# A nanobody against a LytTR-type domain

The nanobody covered a patch of strands and loops, part charged and part hydrophobic, on an HTH LytTR-type domain-containing protein from Spirosomataceae. The sequence shown may be just one domain of that protein.

Target: MKSMETIKLGGRMVAQPHDLIALKADMNYTTIIFRNGTRKIVATTLKKLEQRLEPFGFYRTHKNAMVNVDDVKGLVRRGNCVSVTLKNKQQFEVSRRRLEALEVLLQK

Starting nanobody: QVQLQESGGGLVQAGGSLRLSCVASGRTTNDYFDVWFRQAPGKERKFVAAIDSGGTEYAESVKGRFTISRDNAKNTVHLQMNSLKPEDTAVYYCHSENTLTGQEYWGKGTQVTVSS

The predicted pose of the binder on its target:
């Protein structure tokens, strides 16, 4: 049975990690993308959210993006750029430094 | 092709009200996350309010004074701004994200000036 544990997202907002599919930096804010398709904007940094979410299967793919590995459909390579594609078809950049570890995580 | 155009800005005395509109031409579905940001001279662009199918969200500095709403039939997002203060003076930008594809769009902004 999955844990019903919640994490703090910022302000008074909490969520269960499995409800989140991705997070991205949006100027001075982090946009949190929920599995039901809704978004929330918080002032909490991706760095702080990474610390809270990493134990729950999230991976920081880029300085401005973090994804739930359970929701990754695959990788897309276009020239020298690599992105993850999630099951909801959104794409997020993967930096060169982060690619190798992500490929290991995606092996089943 | 989605294009965003803001209107409704202007000069208003403190305590007054303005209603901003953002017309989003070219949208074919209601699967959008719509956000108002503002940028005062010499400052970073800051979040004001957001709306999507899951509801609304406000920056603490505008709660109780500003209301975001959306008319999906007209592809228009509104920001009702009441009890305006000089510190609300900024260029207000409409931002929209397609929640299915992640594509993002920005308007050119509309100036709001609140005199004391």
């Amino acid at each position: 049975m999955k844990s019903m544990e919640t994490i703090k997202l910022g302000g008074r907002m909490v969520a269960q990690p499995h409800d989140l599919i991705a997070l991205k930096a949006d100027m001075n804010y982090t946009t949190i993308i929920f599995r039901n398709g809704t978004r929330k904007i918080v002032a909490t940094t991706l760095k702080k959210l990474e610390q809270r979410l990493e134990p729950f299967g999230f991976y920081r793919t880029h300085k401005n993006a973090m994804v739930n590995v359970d929701d990754v459909k695959g990788l897309v390579r276009r020239g020298n750029c690599v992105s993850v594609t999630l099951k909801n078809k959104q794409q997020f950049e993967v930096s060169r430094r982060r690619l190798e570890a992500l490929e290991v995580l995606l092996q089943k | 092709q989605v294009q965003l155009q803001e209107s409704g800005g202007g000069l208003v005395q403190a305590g007054g009200s303005l209603r901003l509109s953002c017309v989003a031409s070219g949208r074919t579905t209601n699967d959008y996350f719509d956000v108002w940001f503002r940028q005062a001279p010499g400052k970073e662009r800051k979040f004001v309010a957001a709306i999507d199918s899951g509801g609304t969200e406000y920056a603490e500095s505008v709660k109780g004074r500003f209301t975001i709403s959306r008319d999906n039939a007209k592809n228009t997002v509104h920001l009702q701004m009441n009890s305006l203060k000089p510190e609300d003076t900024a260029v207000y930008y409409c931002h929209s994200e397609n929640t299915l594809t992640g594509q993002e769009y920005w308007g050119k902004g509309t100036q709001v000036t609140v005199s004391s």

Residues are numbered sequentially along each chain, not by an antibody scheme. All structures and binding effects here were computed and would need experiments to confirm them.

At the start, the binder's framework lay against target Met27, Asn28, Tyr29 and Ile41. CDR1 and CDR2 met the strand running from target Thr38 to Ile41, while CDR3 faced Lys24, Asp26 and Arg39. Each mutant carried one replacement in the binder and was compared with the template, the best design up to that point.

## 1. H95R

Following H95R, predicted binding was greatly enhanced. His95 in CDR3 had only grazed target Asp26, whereas arginine formed a salt bridge with it. The longer, reliably positive side chain probably supplied a partner that this carboxylate had lacked. The mutant became the template.

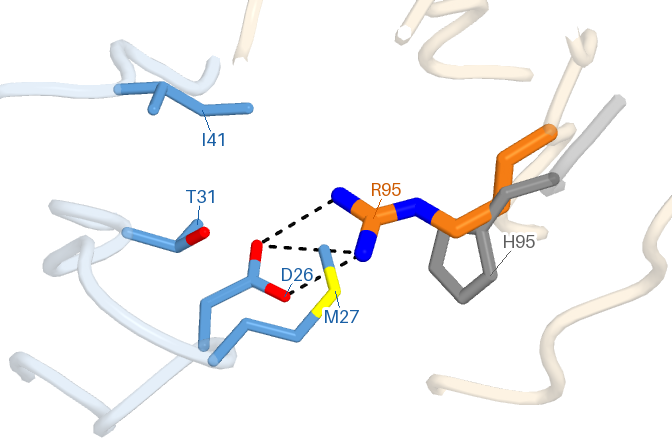
H95R near target Asp26, Met27, Thr31 and Ile41, with the old side chain gray, the new one orange and target residues blue. Dashes in these pictures mark polar contacts in a single prediction; some don't hold up in repeat predictions, and the text doesn't count them.

## 2. T99I

Here T99I lowered modelled binding. Thr99 in CDR3 had rested against target Arg39 and made backbone hydrogen bonds to Arg39 and Gln90. Isoleucine kept the Arg39 contacts but lost the bond to Gln90, perhaps because its larger, nonpolar side chain shifted the loop.

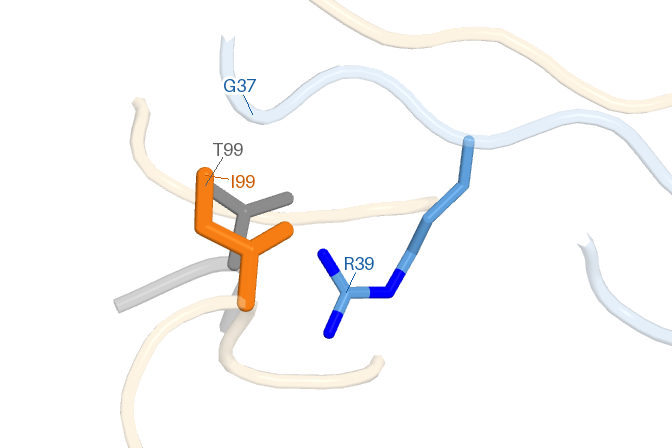
T99I beside target Gly37 and Arg39.

## 3. E57F

The computed verdict on E57F was strongly detrimental. Glu57 in CDR2 had lain along target Lys40 and hydrogen-bonded to the backbone of Ile41. The mutant could not be placed with confidence, so its contacts are unknown, but a phenyl ring has no polar group to offer that backbone.

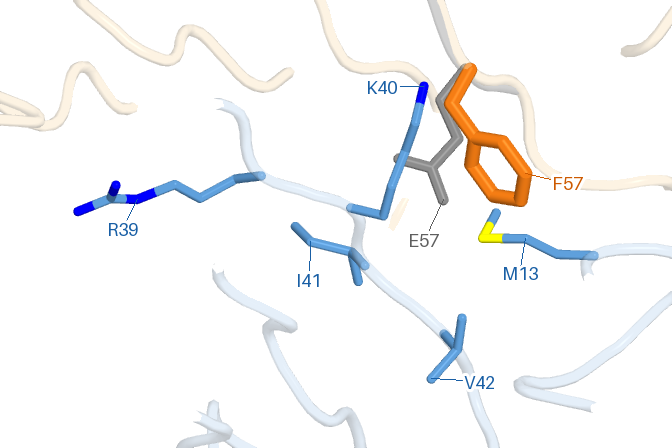
E57F laid onto the earlier design's pose, near target Met13, Lys40 and Ile41.

## 4. V35W

For V35W, the predicted change in binding was a large decrease. Val35 in CDR1 had made hydrophobic contact with target Ile41. Tryptophan gave no reliable model of the complex, and may have been too bulky for a space that valine already filled.

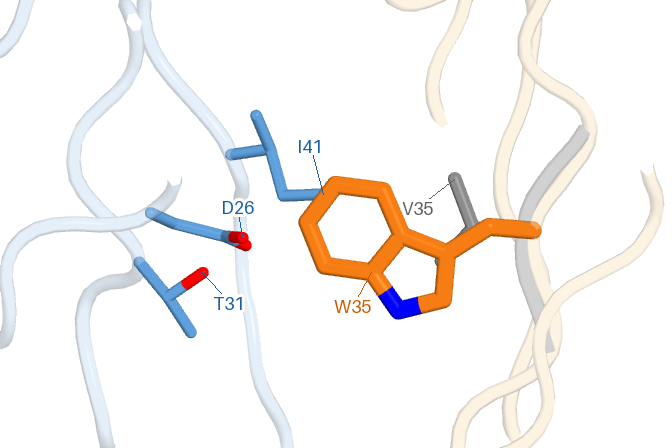
V35W laid onto the earlier design's pose, near target Asp26, Thr31 and Ile41.

## 5. E97K

Following E97K, expected binding was sharply reduced. Glu97 in CDR3 had formed salt bridges with target Lys24 and Arg39. The mutant's pose was uncertain, but reversing the charge presumably turned attraction to these basic residues into repulsion.

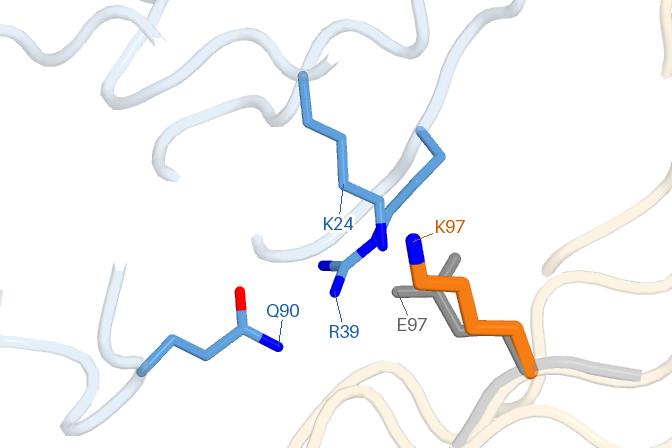
E97K laid onto the earlier design's pose, near target Lys24, Arg39 and Gln90.

## 6. E57P

Here E57P lowered predicted binding substantially. Proline gave up glutamate's contact with target Lys40 and its bond to the Ile41 backbone, and only brushed Ile41. Binder Phe47 also lost its backbone hydrogen bond to target Tyr29, and binder Asp52 its packing against Thr38. Like phenylalanine, proline lacks a polar side chain, and its rigid ring may also have distorted CDR2.

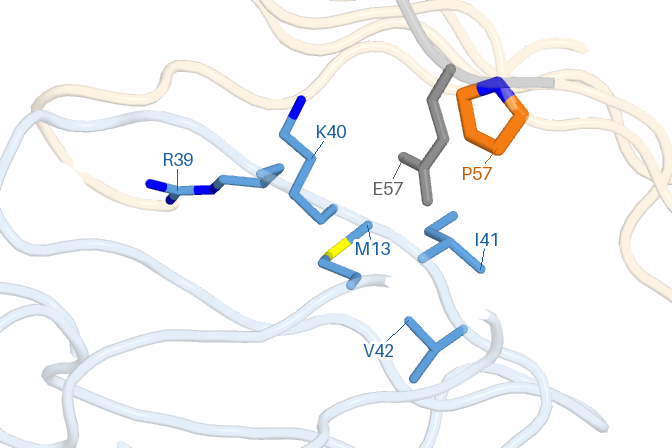
E57P near target Met13, Lys40 and Ile41.

## 7. R95S

R95S was computed to be highly detrimental. The template's Arg95 had paired with target Asp26, and with serine no dependable pose emerged. A short, neutral side chain cannot make that salt bridge, which fitted the earlier gain from arginine.

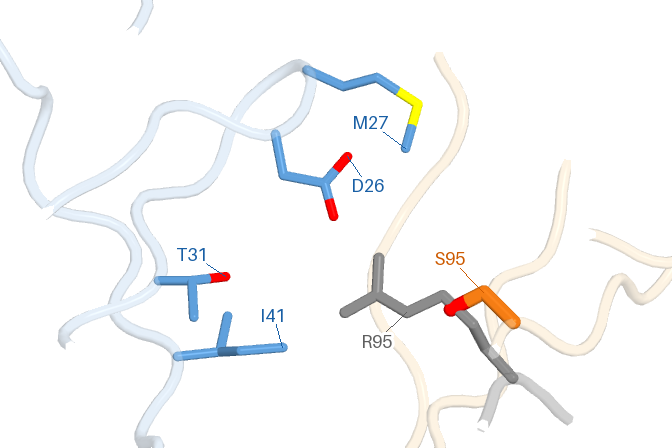
R95S near target Asp26, Met27, Thr31 and Ile41.

## 8. G102I

With G102I, modelled binding showed a steep decrease. Gly102 in CDR3 had made only glancing contact with target Lys24 and Gln90. Isoleucine reached target Phe92, but binder Asp52 no longer rested against Thr38. The new hydrophobic contact may have come at the cost of how the whole nanobody sat.

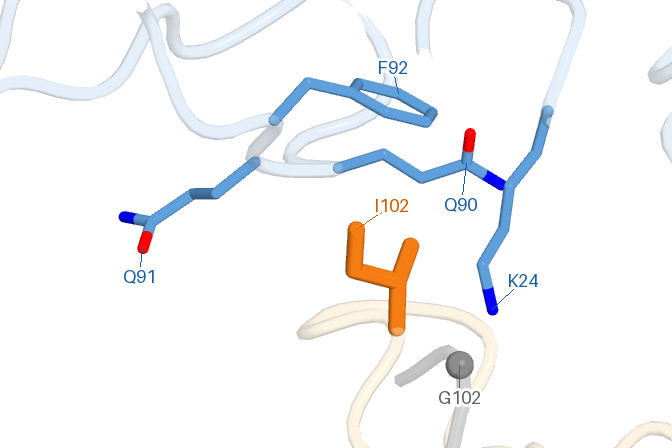
G102I near target Lys24, Gln90 and Phe92.

## 9. G54D

Following G54D, predicted binding was much reduced. Gly54 in CDR2 had scarcely met target Thr38, and the aspartate mutant had no trustworthy pose. So slight a contact does not explain the loss, though the loop may have needed a backbone shape that glycine adopts more easily.

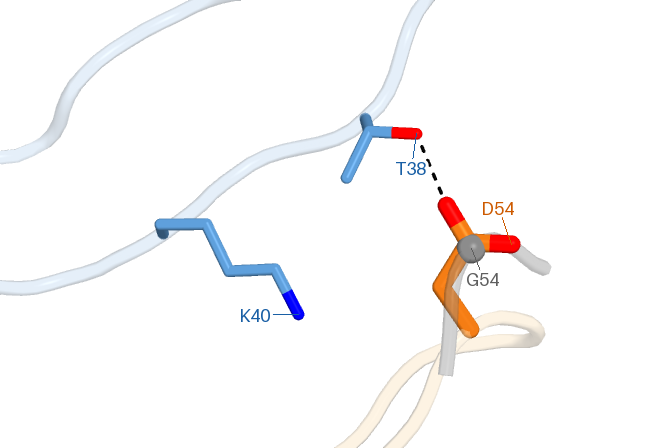
G54D near target Thr38 and Lys40.

## 10. G102Y

Here G102Y lowered expected binding by a wide margin. Where glycine had skimmed target Lys24 and Gln90, tyrosine lay against Arg39 and Gln90. The contacts alone do not account for the result, but added bulk at this point in CDR3 had again been unfavorable.

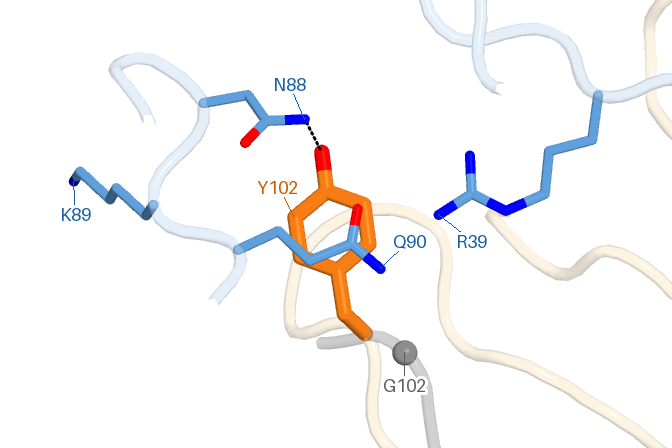
G102Y near target Arg39, Asn88, Lys89 and Gln90.

## 11. F33D

The prediction for F33D came out strongly detrimental. Phe33 in CDR1 had leaned on target Arg39 and Ile41, and the mutant's placement was unresolved. Although aspartate might seem a natural partner for arginine, it removed the ring and probably put a charge against hydrophobic Ile41.

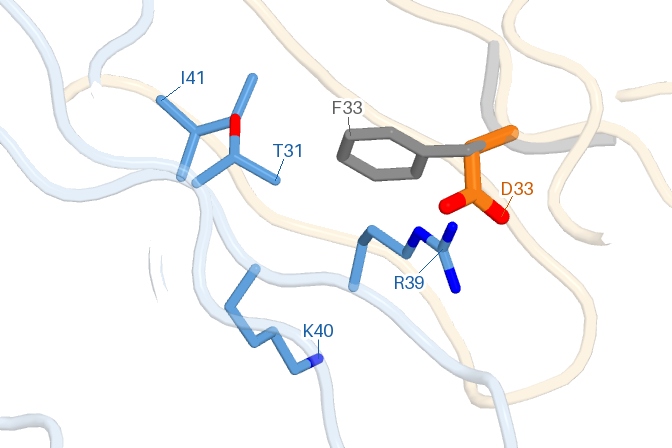
F33D laid onto the earlier design's pose, near target Thr31, Arg39 and Ile41.

## 12. G102L

For G102L, the computed change in binding was a decrease. Leucine exchanged glycine's faint contacts with target Lys24 and Gln90 for packing against Phe92, while binder Glu104 lost its salt bridge to Lys24. The penalty was milder than with isoleucine or tyrosine, but all three suggested that the loop needed glycine's small size or flexibility.

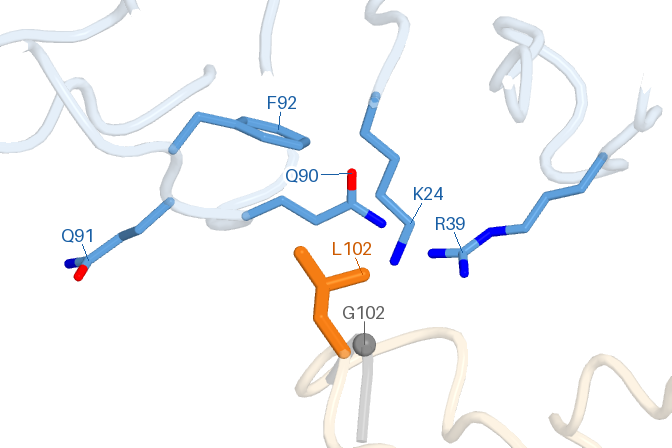
G102L near target Lys24, Gln90 and Phe92.

## 13. F33Y

Following F33Y, modelled binding was reduced. Tyrosine kept phenylalanine's contact with target Arg39 but not with Ile41, and binder Val35 also came away from Ile41. Keeping the ring was less costly than aspartate had been, yet even an added hydroxyl seemed to disturb this hydrophobic cluster.

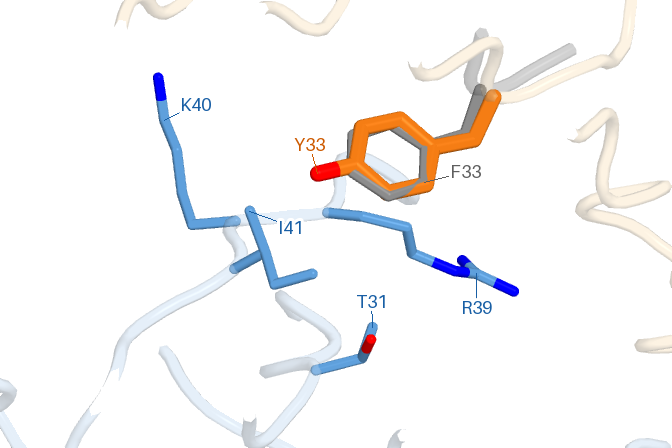
F33Y near target Thr31, Arg39 and Ile41.

## 14. R95K

Here R95K lowered predicted binding markedly. Lysine retained the salt bridge to target Asp26, but binder Phe37 lost contact with target Met27, and binder Asp52 with Thr38. Positive charge alone was apparently insufficient. Arginine's reach and flat guanidinium group may have let it engage Asp26 while the rest of the interface stayed seated.

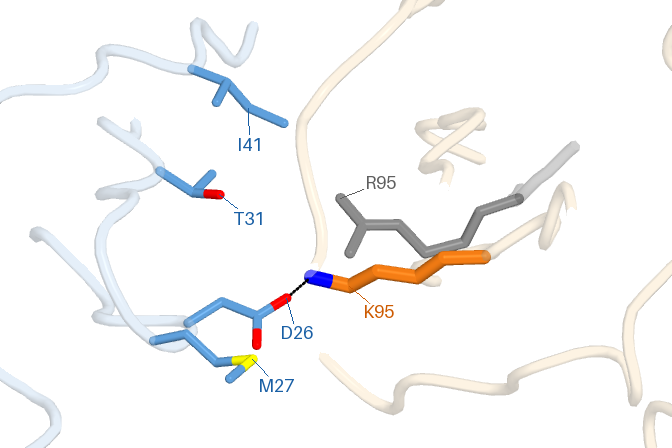
R95K near target Asp26, Met27, Thr31 and Ile41.

## 15. S53R

The computed verdict on S53R was beneficial. Ser53 in CDR2 had made only marginal contact with target Thr38, whereas arginine hydrogen-bonded to the backbone of Asn36 in the adjoining loop. A long hydrogen-bond donor likely reached a carbonyl that serine could not. The template now carried H95R/S53R.

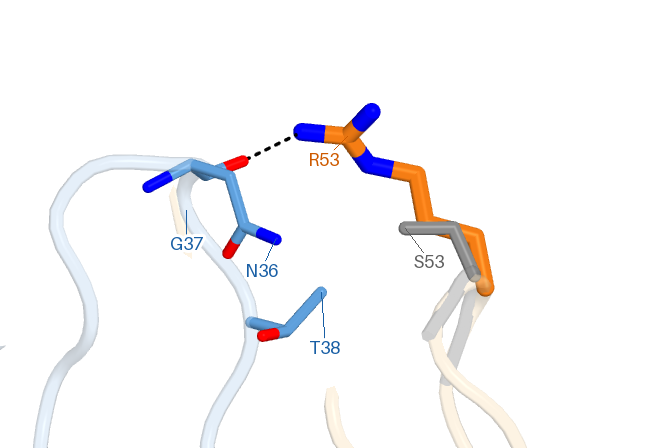
S53R near target Asn36, Gly37 and Thr38.

## 16. L100Y

With L100Y, predicted binding showed essentially no change. Leu100 in CDR3 had brushed target Gln90, and tyrosine extended this to Asn88 and Lys89 without engaging any of them firmly. The position appeared to be peripheral, and the template kept leucine.

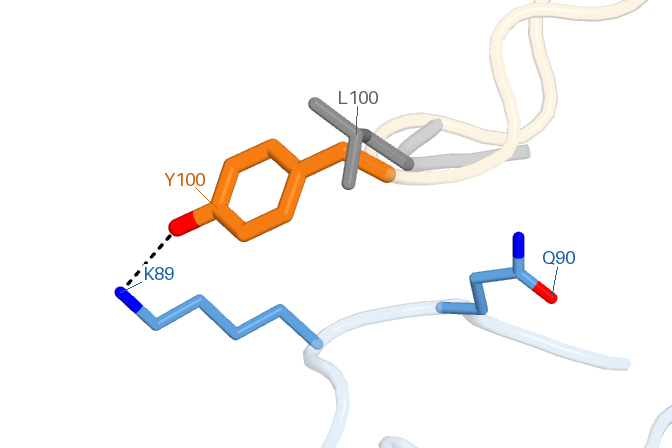
L100Y near target Lys89 and Gln90.

## 17. E57Q

Following E57Q, expected binding was enhanced. Like glutamate, glutamine lay along target Lys40 and hydrogen-bonded to the Ile41 backbone, so the contacts do not explain the gain. A neutral amide may be cheaper to shield from water than a carboxylate, while keeping the polar bond that phenylalanine and proline side chains could not offer. The template became H95R/S53R/E57Q.

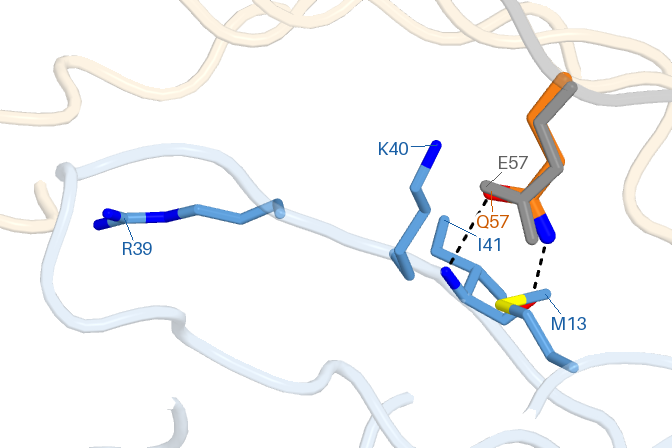
E57Q near target Met13, Lys40 and Ile41.

## 18. E104Q

Here E104Q kept modelled binding about steady. Glu104 in CDR3 had formed a salt bridge with target Lys24 but also sat near the like charge of Asp26. Glutamine removed both interactions and only grazed Lys24, while binder Thr99 gained a backbone hydrogen bond to Gln90. Losses and gains may have cancelled, and the replacement was not carried forward.

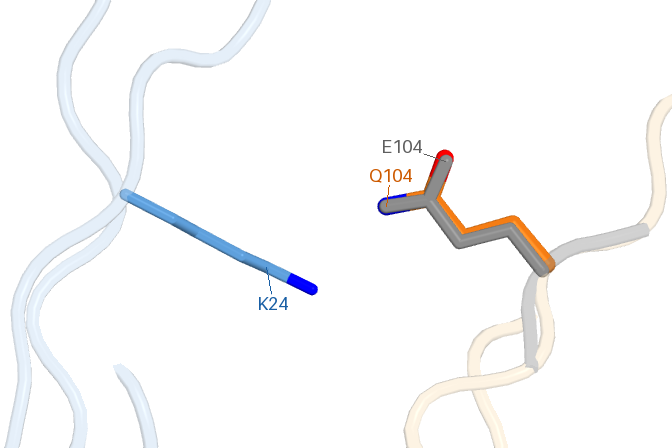
E104Q beside target Lys24.

## The resulting design

The best design was H95R/S53R/E57Q. Its interface was modelled with confidence, and its predicted binding was far better than that of the starting nanobody.

Final nanobody: QVQLQESGGGLVQAGGSLRLSCVASGRTTNDYFDVWFRQAPGKERKFVAAIDRGGTQYAESVKGRFTISRDNAKNTVHLQMNSLKPEDTAVYYCRSENTLTGQEYWGKGTQVTVSS

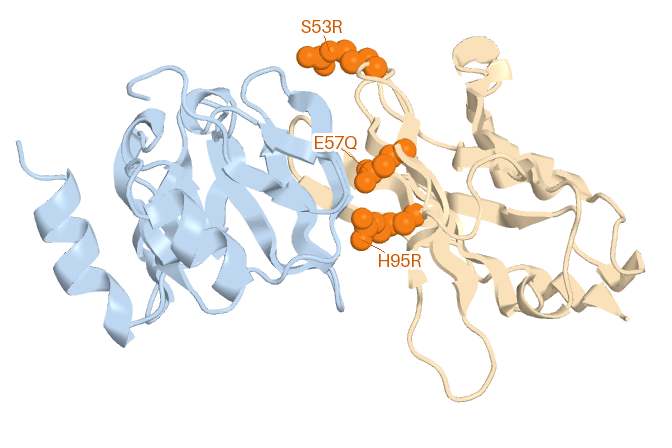
The whole final complex, with the target pale blue, the binder pale orange and the side chains that differ from the start as orange spheres.

## What the predictions favored

The predictions favored matched charges across the target's Lys24, Asp26 and Arg39. Binder position 95 needed arginine opposite Asp26, and even lysine was a poor substitute. Glutamate at 97 paired with Lys24 and Arg39, and reversing its charge was heavily penalized. The charge at 104 was dispensable.

Around target Ile41, they favored closely fitted nonpolar side chains: phenylalanine at binder position 33 and valine at 35. Binder Phe47 also met Ile41 and Tyr29, while Phe37, Arg45 and Trp106 covered target Met27, although these framework residues were never varied.

Along the stretch from target Asn36 to Ile41, they favored polar groups able to bond with the backbone: arginine at binder position 53 and glutamine at 57, alongside the untested Asp52. Threonine was preferred to isoleucine at 99, against target Arg39.

The changes to avoid were extra bulk at binder positions 35 and 102, added polarity at 33, phenylalanine or proline at 57, and aspartate in place of Gly54. Reaching target Phe92 did not pay, and new contacts were predicted to help only when the existing interface stayed in place.